Nanobody design against endoribonuclease YbeY

The target is endoribonuclease YbeY from Chloroflexota: MSTDYDLNVQVLIDTDGPLPVDRLEQAVAWVLRAHDVMQGTGVSVVITDDDEIQQMNRQYRGVDAPTDVLSFPDEPLPGEAEPYLGDLILSLPYIRRQAEAEDHTLSDELALAVIHGTLHLLGYDHDTPAHQDLMWARQEEALRALDIQIVVPRFEFSDSDEEE

The starting nanobody, numbered sequentially along its chain, is: DVQLQESGGGSVQAGGSLTLSCTASGLTFSISDIGWYRQAPGKERELIATIIGGGSTYYKDSVQGRFIITRDNTGDNTKSTVTLQMNRLKPEDTAVYYCNTYELGSGRETWGQGTRVTVSS

Structure prediction before any mutation:
Amino acid sequence: MSTDYDLNVQVLIDTDGPLPVDRLEQAVAWVLRAHDVMQGTGVSVVITDDDEIQQMNRQYRGVDAPTDVLSFPDEPLPGEAEPYLGDLILSLPYIRRQAEAEDHTLSDELALAVIHGTLHLLGYDHDTPAHQDLMWARQEEALRALDIQIVVPRFEFSDSDEEE
Amino acid sequence: DVQLQESGGGSVQAGGSLTLSCTASGLTFSISDIGWYRQAPGKERELIATIIGGGSTYYKDSVQGRFIITRDNTGDNTKSTVTLQMNRLKPEDTAVYYCNTYELGSGRETWGQGTRVTVSS
């Protein structure tokens, strides 16, 4: 795959056939390009299983549970010619279960996971209503650009969350 | 700290046009997503349009094709002026419009004071 960015997809598990690596790279690249990220910027996507991602989630987040995607941002070194944005870690079996539960394709759900994760690497978050509005707006644009019909629900925030 | 200076707004008849302006200064060299929210009386504040420093835009469906957001950066990208051209205005566009800046590197978010727009039928 040829893009404006240094994208590396590593598959750490045996799969039941090929994964849509080119599409995942295109999805990451689309988000980076939309944000005018410097050409040559690196991103790693690591596809693993529930056990490995749960171990990482416990170690780095203090949460002893599997999840679909973890994002590990990196801070670029000053004067670095080709900066590195960070790592995305995906659990293939987790995402496969989500796709089956929602009657979505695995390819679409994987693309959504890397879009969501890339937005986190860029500094978006969904910890407040305003942050969620902005992140979801950029997420919706990326999904539309890739012809993905998934609609991601918005979280409702309580009054205590708004004041904290 | 980022400082915002908003201008524009006012009252207009349905079908008319208005231009809002927001100048953000004190930005870092990190990427920023700058845009407009609006809040109608008794409703939640809603995001309507944003623009990133490289020119990529987002529009809420209800304003797509009627509103145009543009951005001009100066001062080594520490100062940006974002303009919202609002065409074919409808009474349901009546709201207070807020400029918002979000710097992606730091997560720093800054809100403008708000500019009232009234569209009479």

All structures and changes in binding described here are computed predictions, not experimental measurements.

Candidate 1. With L104N in the binder's CDR3, predicted affinity stays about the same. The leucine rests against target Y124, whereas the asparagine only grazes target L122. Elsewhere, binder G54 and S56 gain hydrogen bonds to target A34 and E141, while binder Y37 loses its bond to the target A130 backbone. These shifts may cancel out, or the leucine may contribute little. The starting sequence remains the working design.

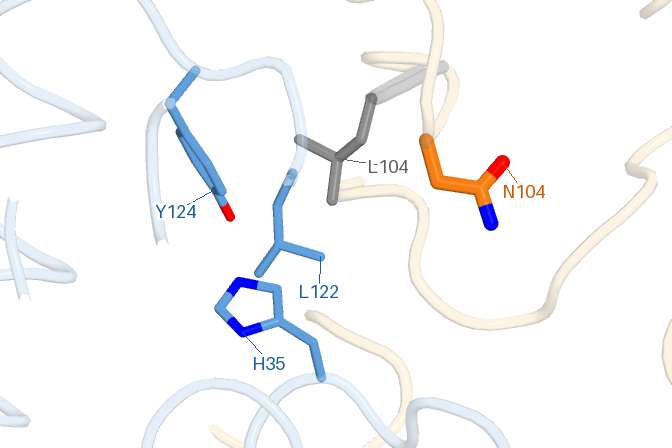
L104N with target H35, L122 and Y124; in the close-ups, the old side chain is gray, the new one orange and the target's residues blue. Throughout, dashed lines are the polar contacts of just the one model drawn; the text follows the consensus of the predictions, so the two can differ.

Candidate 2. I31K, in CDR1, is favored by the calculation. The isoleucine lies against target V37, and the lysine has no steady target contact, so the contacts do not explain the gain. A charged side chain may suit a partly exposed position, particularly near an acidic target, but that is conjecture. I31K enters the working design.

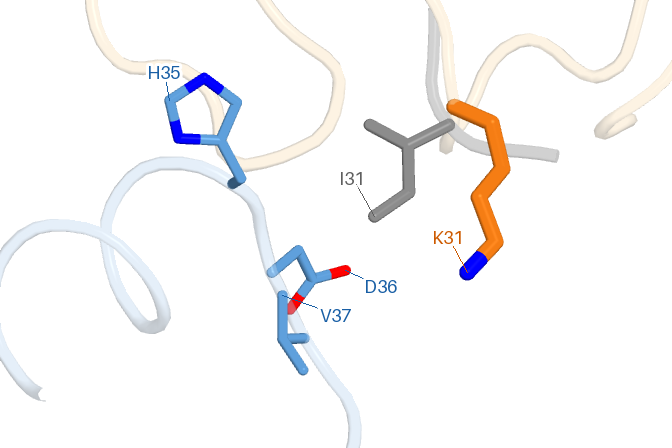
I31K with target H35, D36 and V37.

Candidate 3. D33Y in CDR1 is paired with L104Y, and predicted affinity falls sharply. In the working design, binder D33 hydrogen-bonds to target Y124 and forms a salt bridge with target R138, while binder L104 also touches Y124. The variant has no reliable modelled pose. Tyrosine removes the charge at 33 and adds bulk at both sites, but the two effects cannot be separated. Neither edit is kept.

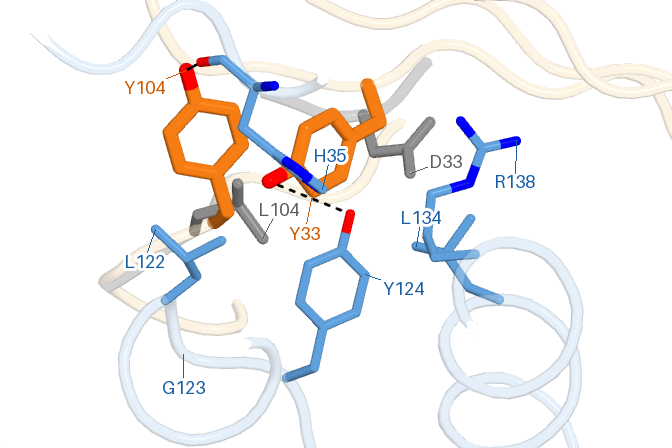
D33Y and L104Y with target H35, L122, G123, Y124, L134 and R138.

Candidate 4. On its own, L104F is disfavored by the calculation. The ring keeps leucine's contact with target Y124 and also reaches target H35, and binder G105 gains a backbone hydrogen bond with target L122. These added contacts do not account for a loss. Since asparagine is tolerated here, the larger, rigid ring may be awkward to accommodate. L104 stays.

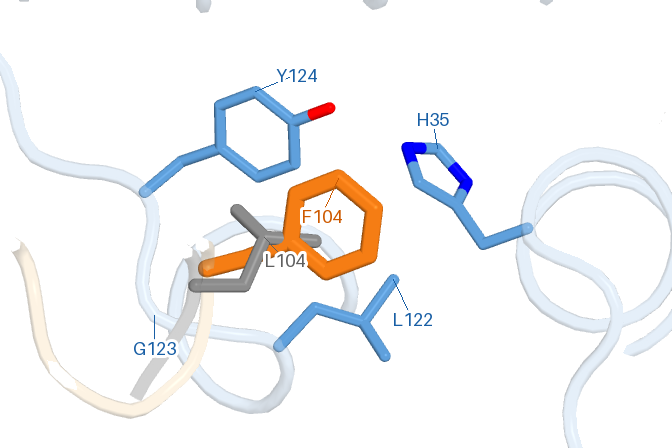
L104F with target H35, L122, G123 and Y124.

Candidate 5. E109D shortens an acidic side chain in CDR3, and predicted affinity rises. Both glutamate and aspartate only brush target A130 and H131, so no new contact explains the result. The shorter side chain keeps the charge with less flexibility, which might help beside the histidine. The working design now carries I31K and E109D.

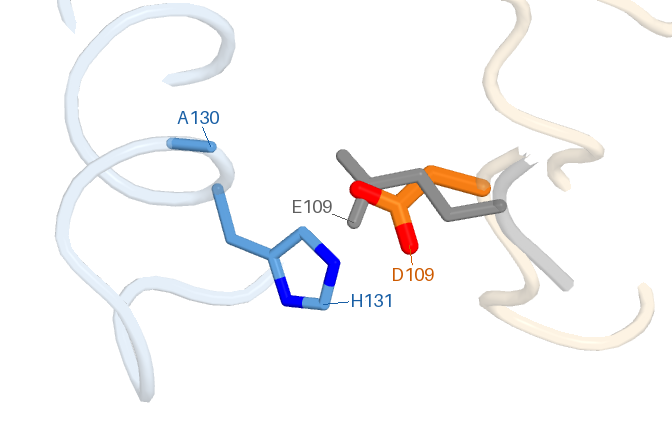
E109D with target A130 and H131.

Candidate 6. Combining D33N with L104F brings a large fall in predicted affinity. The model cannot place this binder with confidence, whereas the working design has D33 against target Y124, L134 and R138. Asparagine is close to aspartate in shape and can hydrogen-bond, but it cannot form the salt bridge. L104F alone kept a pose and cost less, which suggests that losing the charge adds to the damage. Both edits are dropped.

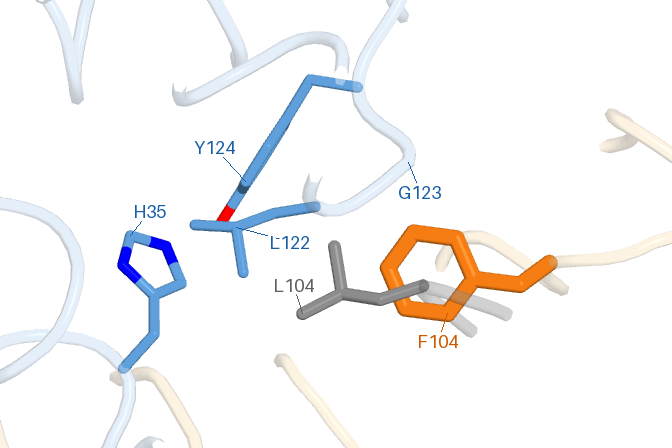
L104F with target H35, L122, G123 and Y124, with the variant laid onto the earlier design's pose.

Candidate 7. The single edit D33L is strongly disfavored by the calculation, and no dependable pose emerges. Leucine could in principle pack against target L134, but it can replace neither the hydrogen bond to target Y124 nor the salt bridge to target R138. With no second edit involved, this is direct evidence that the model depends on position 33, probably for those polar interactions. D33 is retained.

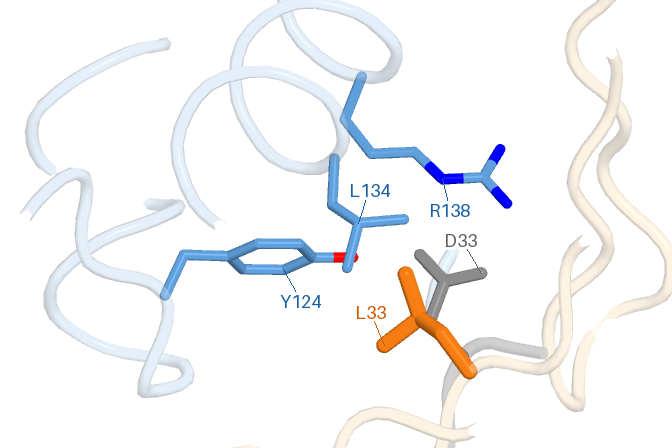
D33L with target Y124, L134 and R138.

Candidate 8. I52Y and G53K go into CDR2 together, and predicted affinity falls steeply. Binder I52 normally nestles against target A34, H35 and R138, with binder G53 just skimming target D36. A lysine might seem a natural partner for that aspartate, but the variant finds no convincing pose. The tyrosine could crowd the site, or the loop could need glycine's flexibility. The pair leaves this open, and neither is adopted.

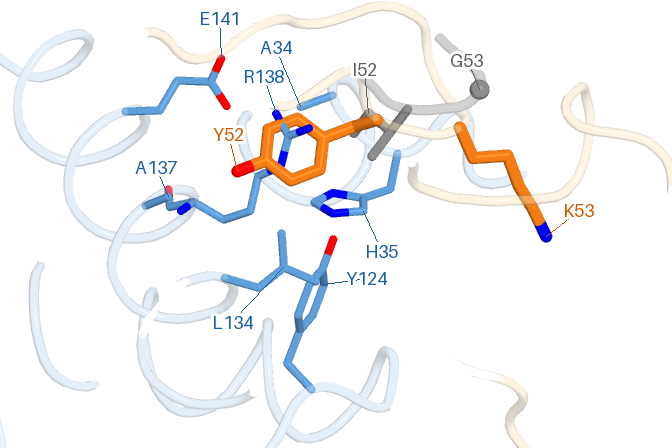
I52Y and G53K with target A34, H35, Y124, L134, A137, R138 and E141, with the variant laid onto the earlier design's pose.

Candidate 9. For Y102S in CDR3, predicted affinity falls a long way. The tyrosine hydrogen-bonds to the target G123 backbone and fits against target Y124, H131 and L134. Serine is too short for that job and makes only glancing contact with H131 and L134. Binder L104 and G105 pick up contacts with target G123, while binder W111 loses target A130. The likely lesson is that this spot needs a ring to fill it, with a hydroxyl at the far end. Y102 stays.

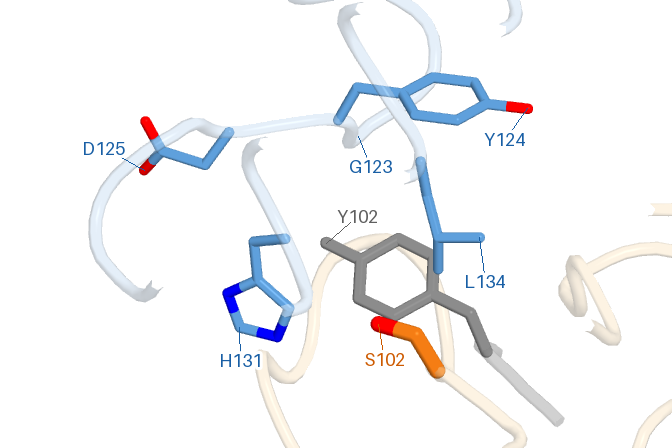
Y102S with target G123, Y124, D125, H131 and L134.

Candidate 10. The calculation heavily disfavors D33A with I34M. The pose shifts, and binder A33 makes a backbone hydrogen bond to target Q10 in place of aspartate's contacts with target Y124, L134 and R138. Binder T50, I52 and S56 also lose contacts. Binder position 34 has no steady target contact before or after, so the missing aspartate is the likelier cause, though methionine could disturb the nanobody's core. The working design is unchanged.

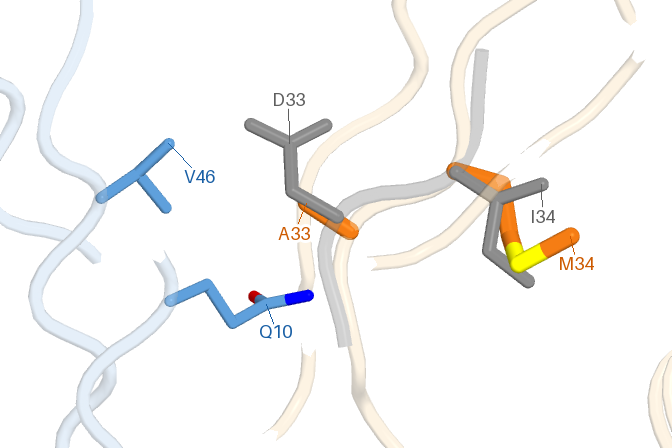
D33A and I34M with target Q10 and V46, with the old binder laid onto the new pose.

Candidate 11. With D33W and D109Y, predicted affinity falls markedly. Both binder aspartates become large aromatics, and the model settles on no trustworthy pose. Tryptophan cannot pair its charge with target R138 as D33 does, having none, and that may be explanation enough. D109 only lightly touches target A130 and H131, and the effect of its replacement is unresolved. Both edits are discarded.

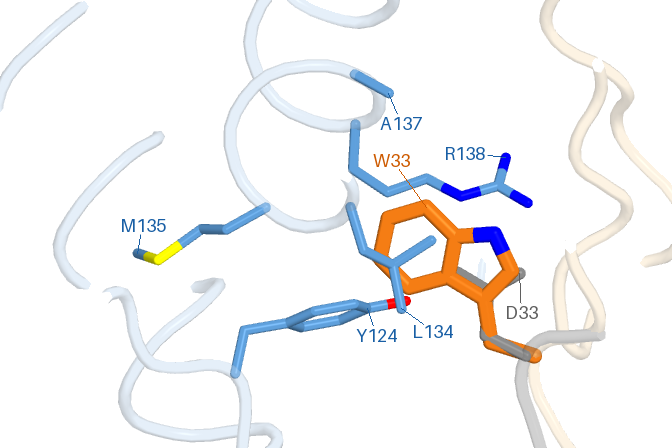
D33W with target Y124, L134, M135, A137 and R138, with the variant laid onto the earlier design's pose.

Candidate 12. Y58V in CDR2 plus Y102R is strongly disfavored by the calculation, with no well-defined pose. Binder Y58 lies on target A137 and hydrogen-bonds to target E140, a reach that valine lacks. Arginine at 102 has length, but it would put a flexible, charged chain where a ring meets target Y124, H131 and L134. Either change could be responsible, and both tyrosines remain.

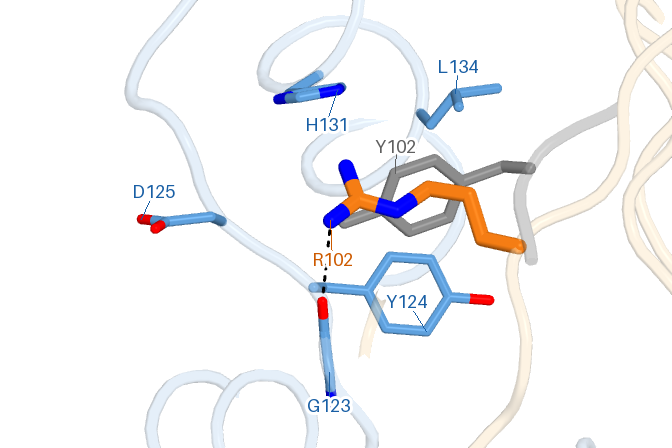
Y102R with target G123, Y124, D125, H131 and L134.

Candidate 13. D33H accompanies I52F, and predicted affinity again falls far. No pose is credible enough to read new contacts from. Binder D33 and I52 both touch target R138, so the edits disturb the same area: histidine removes the negative charge, and phenylalanine adds bulk near target A34 and H35. As in candidate 8, an aromatic at 52 is not tested alone. Neither edit carries forward.

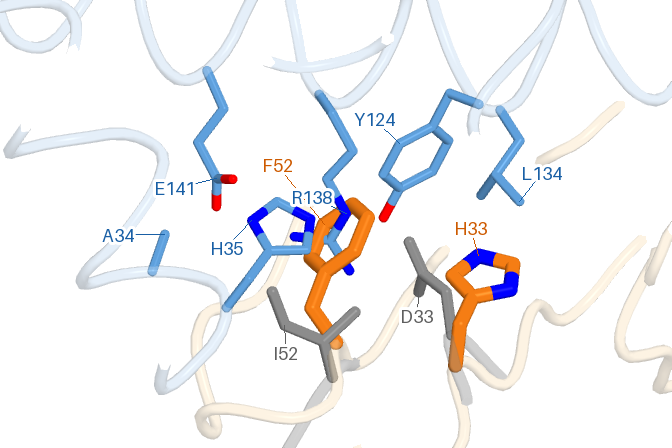
D33H and I52F with target A34, H35, Y124, L134, R138 and E141, with the variant laid onto the earlier design's pose.

Candidate 14. Predicted affinity falls with Y58N. Asparagine still touches target A137 and hydrogen-bonds to its backbone, but tyrosine's bond to target E140 is gone. Binder D33 and T50 also stop packing against target L134. The long aromatic side chain therefore seems both to reach the glutamate and to help seat the binder on this helix. Y58 is kept.

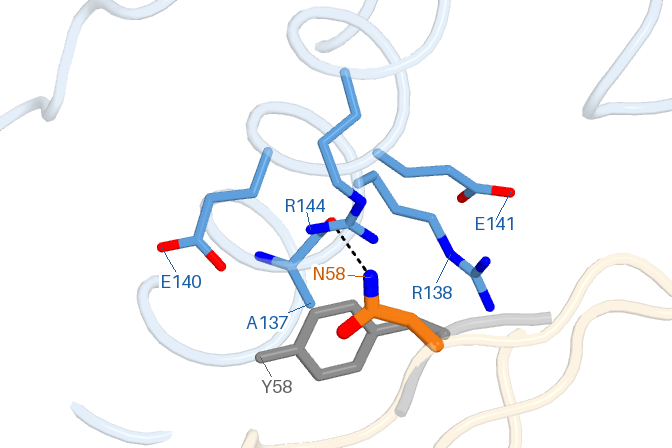
Y58N with target A137, R138, E140, E141 and R144.

Candidate 15. The CDR2 pair I51L and T57D is favored by the calculation. Before and after, binder position 51 only skirts target R138, and position 57 only skirts R138 and E141. The contact changes lie elsewhere: binder S56 gains a backbone hydrogen bond with target A34, and framework D61 gains a salt bridge with target R144. Meanwhile, binder T50 loses its hydrogen bond to target R138 and binder I52 leaves target A34. A small resettling of CDR2 may be responsible, but neither edit can take the credit alone. Both join the working design.

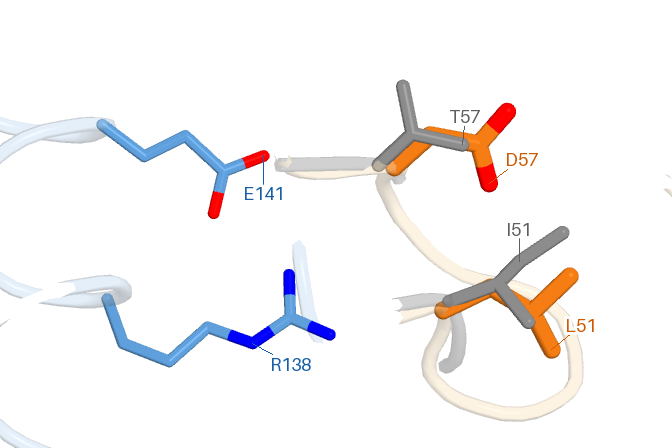
I51L and T57D with target R138 and E141.

Candidate 16. D33I is disfavored by the calculation. Isoleucine still leans on target Y124, but it gives up the hydrogen bond to that residue, the contact with target L134 and the salt bridge with target R138. Binder S56 gains a hydrogen bond to R138 while losing target A34 and E141. The penalty is milder than for D33L, possibly because of isoleucine's shape or the edited CDR2. The aspartate stays.

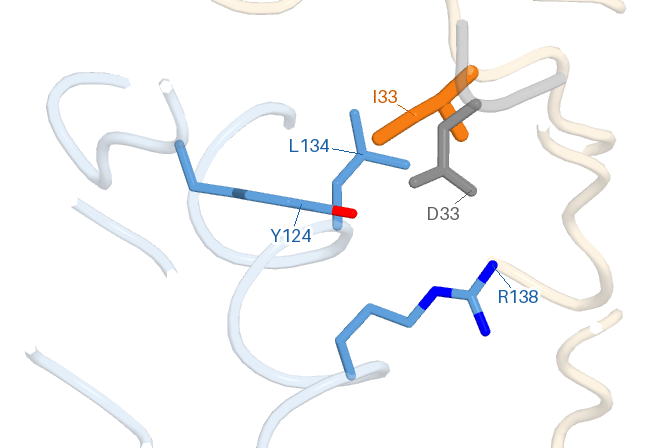
D33I with target Y124, L134 and R138.

Candidate 17. T50F, in CDR2, makes predicted affinity fall sharply. The threonine sits against target L134. Phenylalanine touches target D133, L134, A137 and F157, but it does so with the binder in a different pose. The ring is probably too large for the original arrangement, so its broader contact comes at the expense of the overall fit. T50 remains.

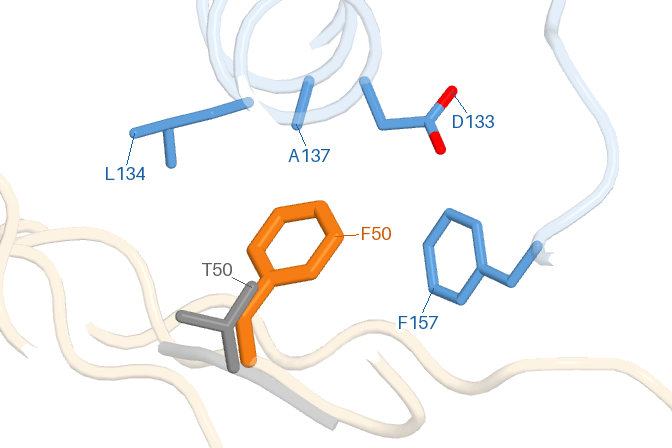
T50F with target D133, L134, A137 and F157, with the old binder laid onto the new pose.

The best design overall is candidate 15, carrying I31K, I51L, T57D and E109D. Its predicted affinity is far above that of the start, and its interface is modelled with confidence. Its sequence is: DVQLQESGGGSVQAGGSLTLSCTASGLTFSKSDIGWYRQAPGKERELIATLIGGGSDYYKDSVQGRFIITRDNTGDNTKSTVTLQMNRLKPEDTAVYYCNTYELGSGRDTWGQGTRVTVSS

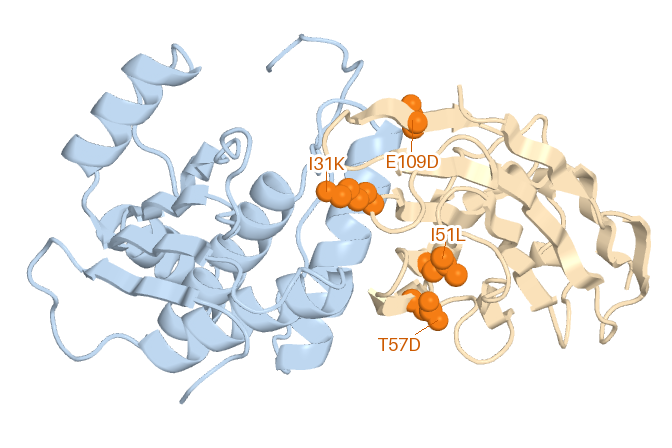
The whole final complex, with the target in pale blue, the binder in pale orange and the side chains that differ from the start as orange spheres.

For this target, the predictions favor a binder that covers the helical face from A130 to R144, together with the G123–Y124 loop and A34–H35. At the center, they favor aspartate at binder position 33, pairing with target R138 and hydrogen-bonding to target Y124. Tyrosines at binder positions 102 and 58 combine packing with hydrogen bonds, to the target G123 backbone and target E140 respectively. Binder position 50 appears to need a small side chain against target L134. Isoleucine at binder position 52 fits against target H35 and R138, although its replacements are tested only in pairs.

Around that core, binder S56 bonds to target A34, R138 and E141, and framework Y37, L47 and W111 cover target A130, D133 and L134. In the final model, binder D61 pairs with target R144, and binder D109 hydrogen-bonds to target H131. The favored edits all lie at the margins: lysine at 31, aspartate at 109, and leucine at 51 together with aspartate at 57. The predictions argue against replacing D33, shrinking Y58 or Y102, or putting phenylalanine at 50 or 104, even where the larger side chain touches more of the target.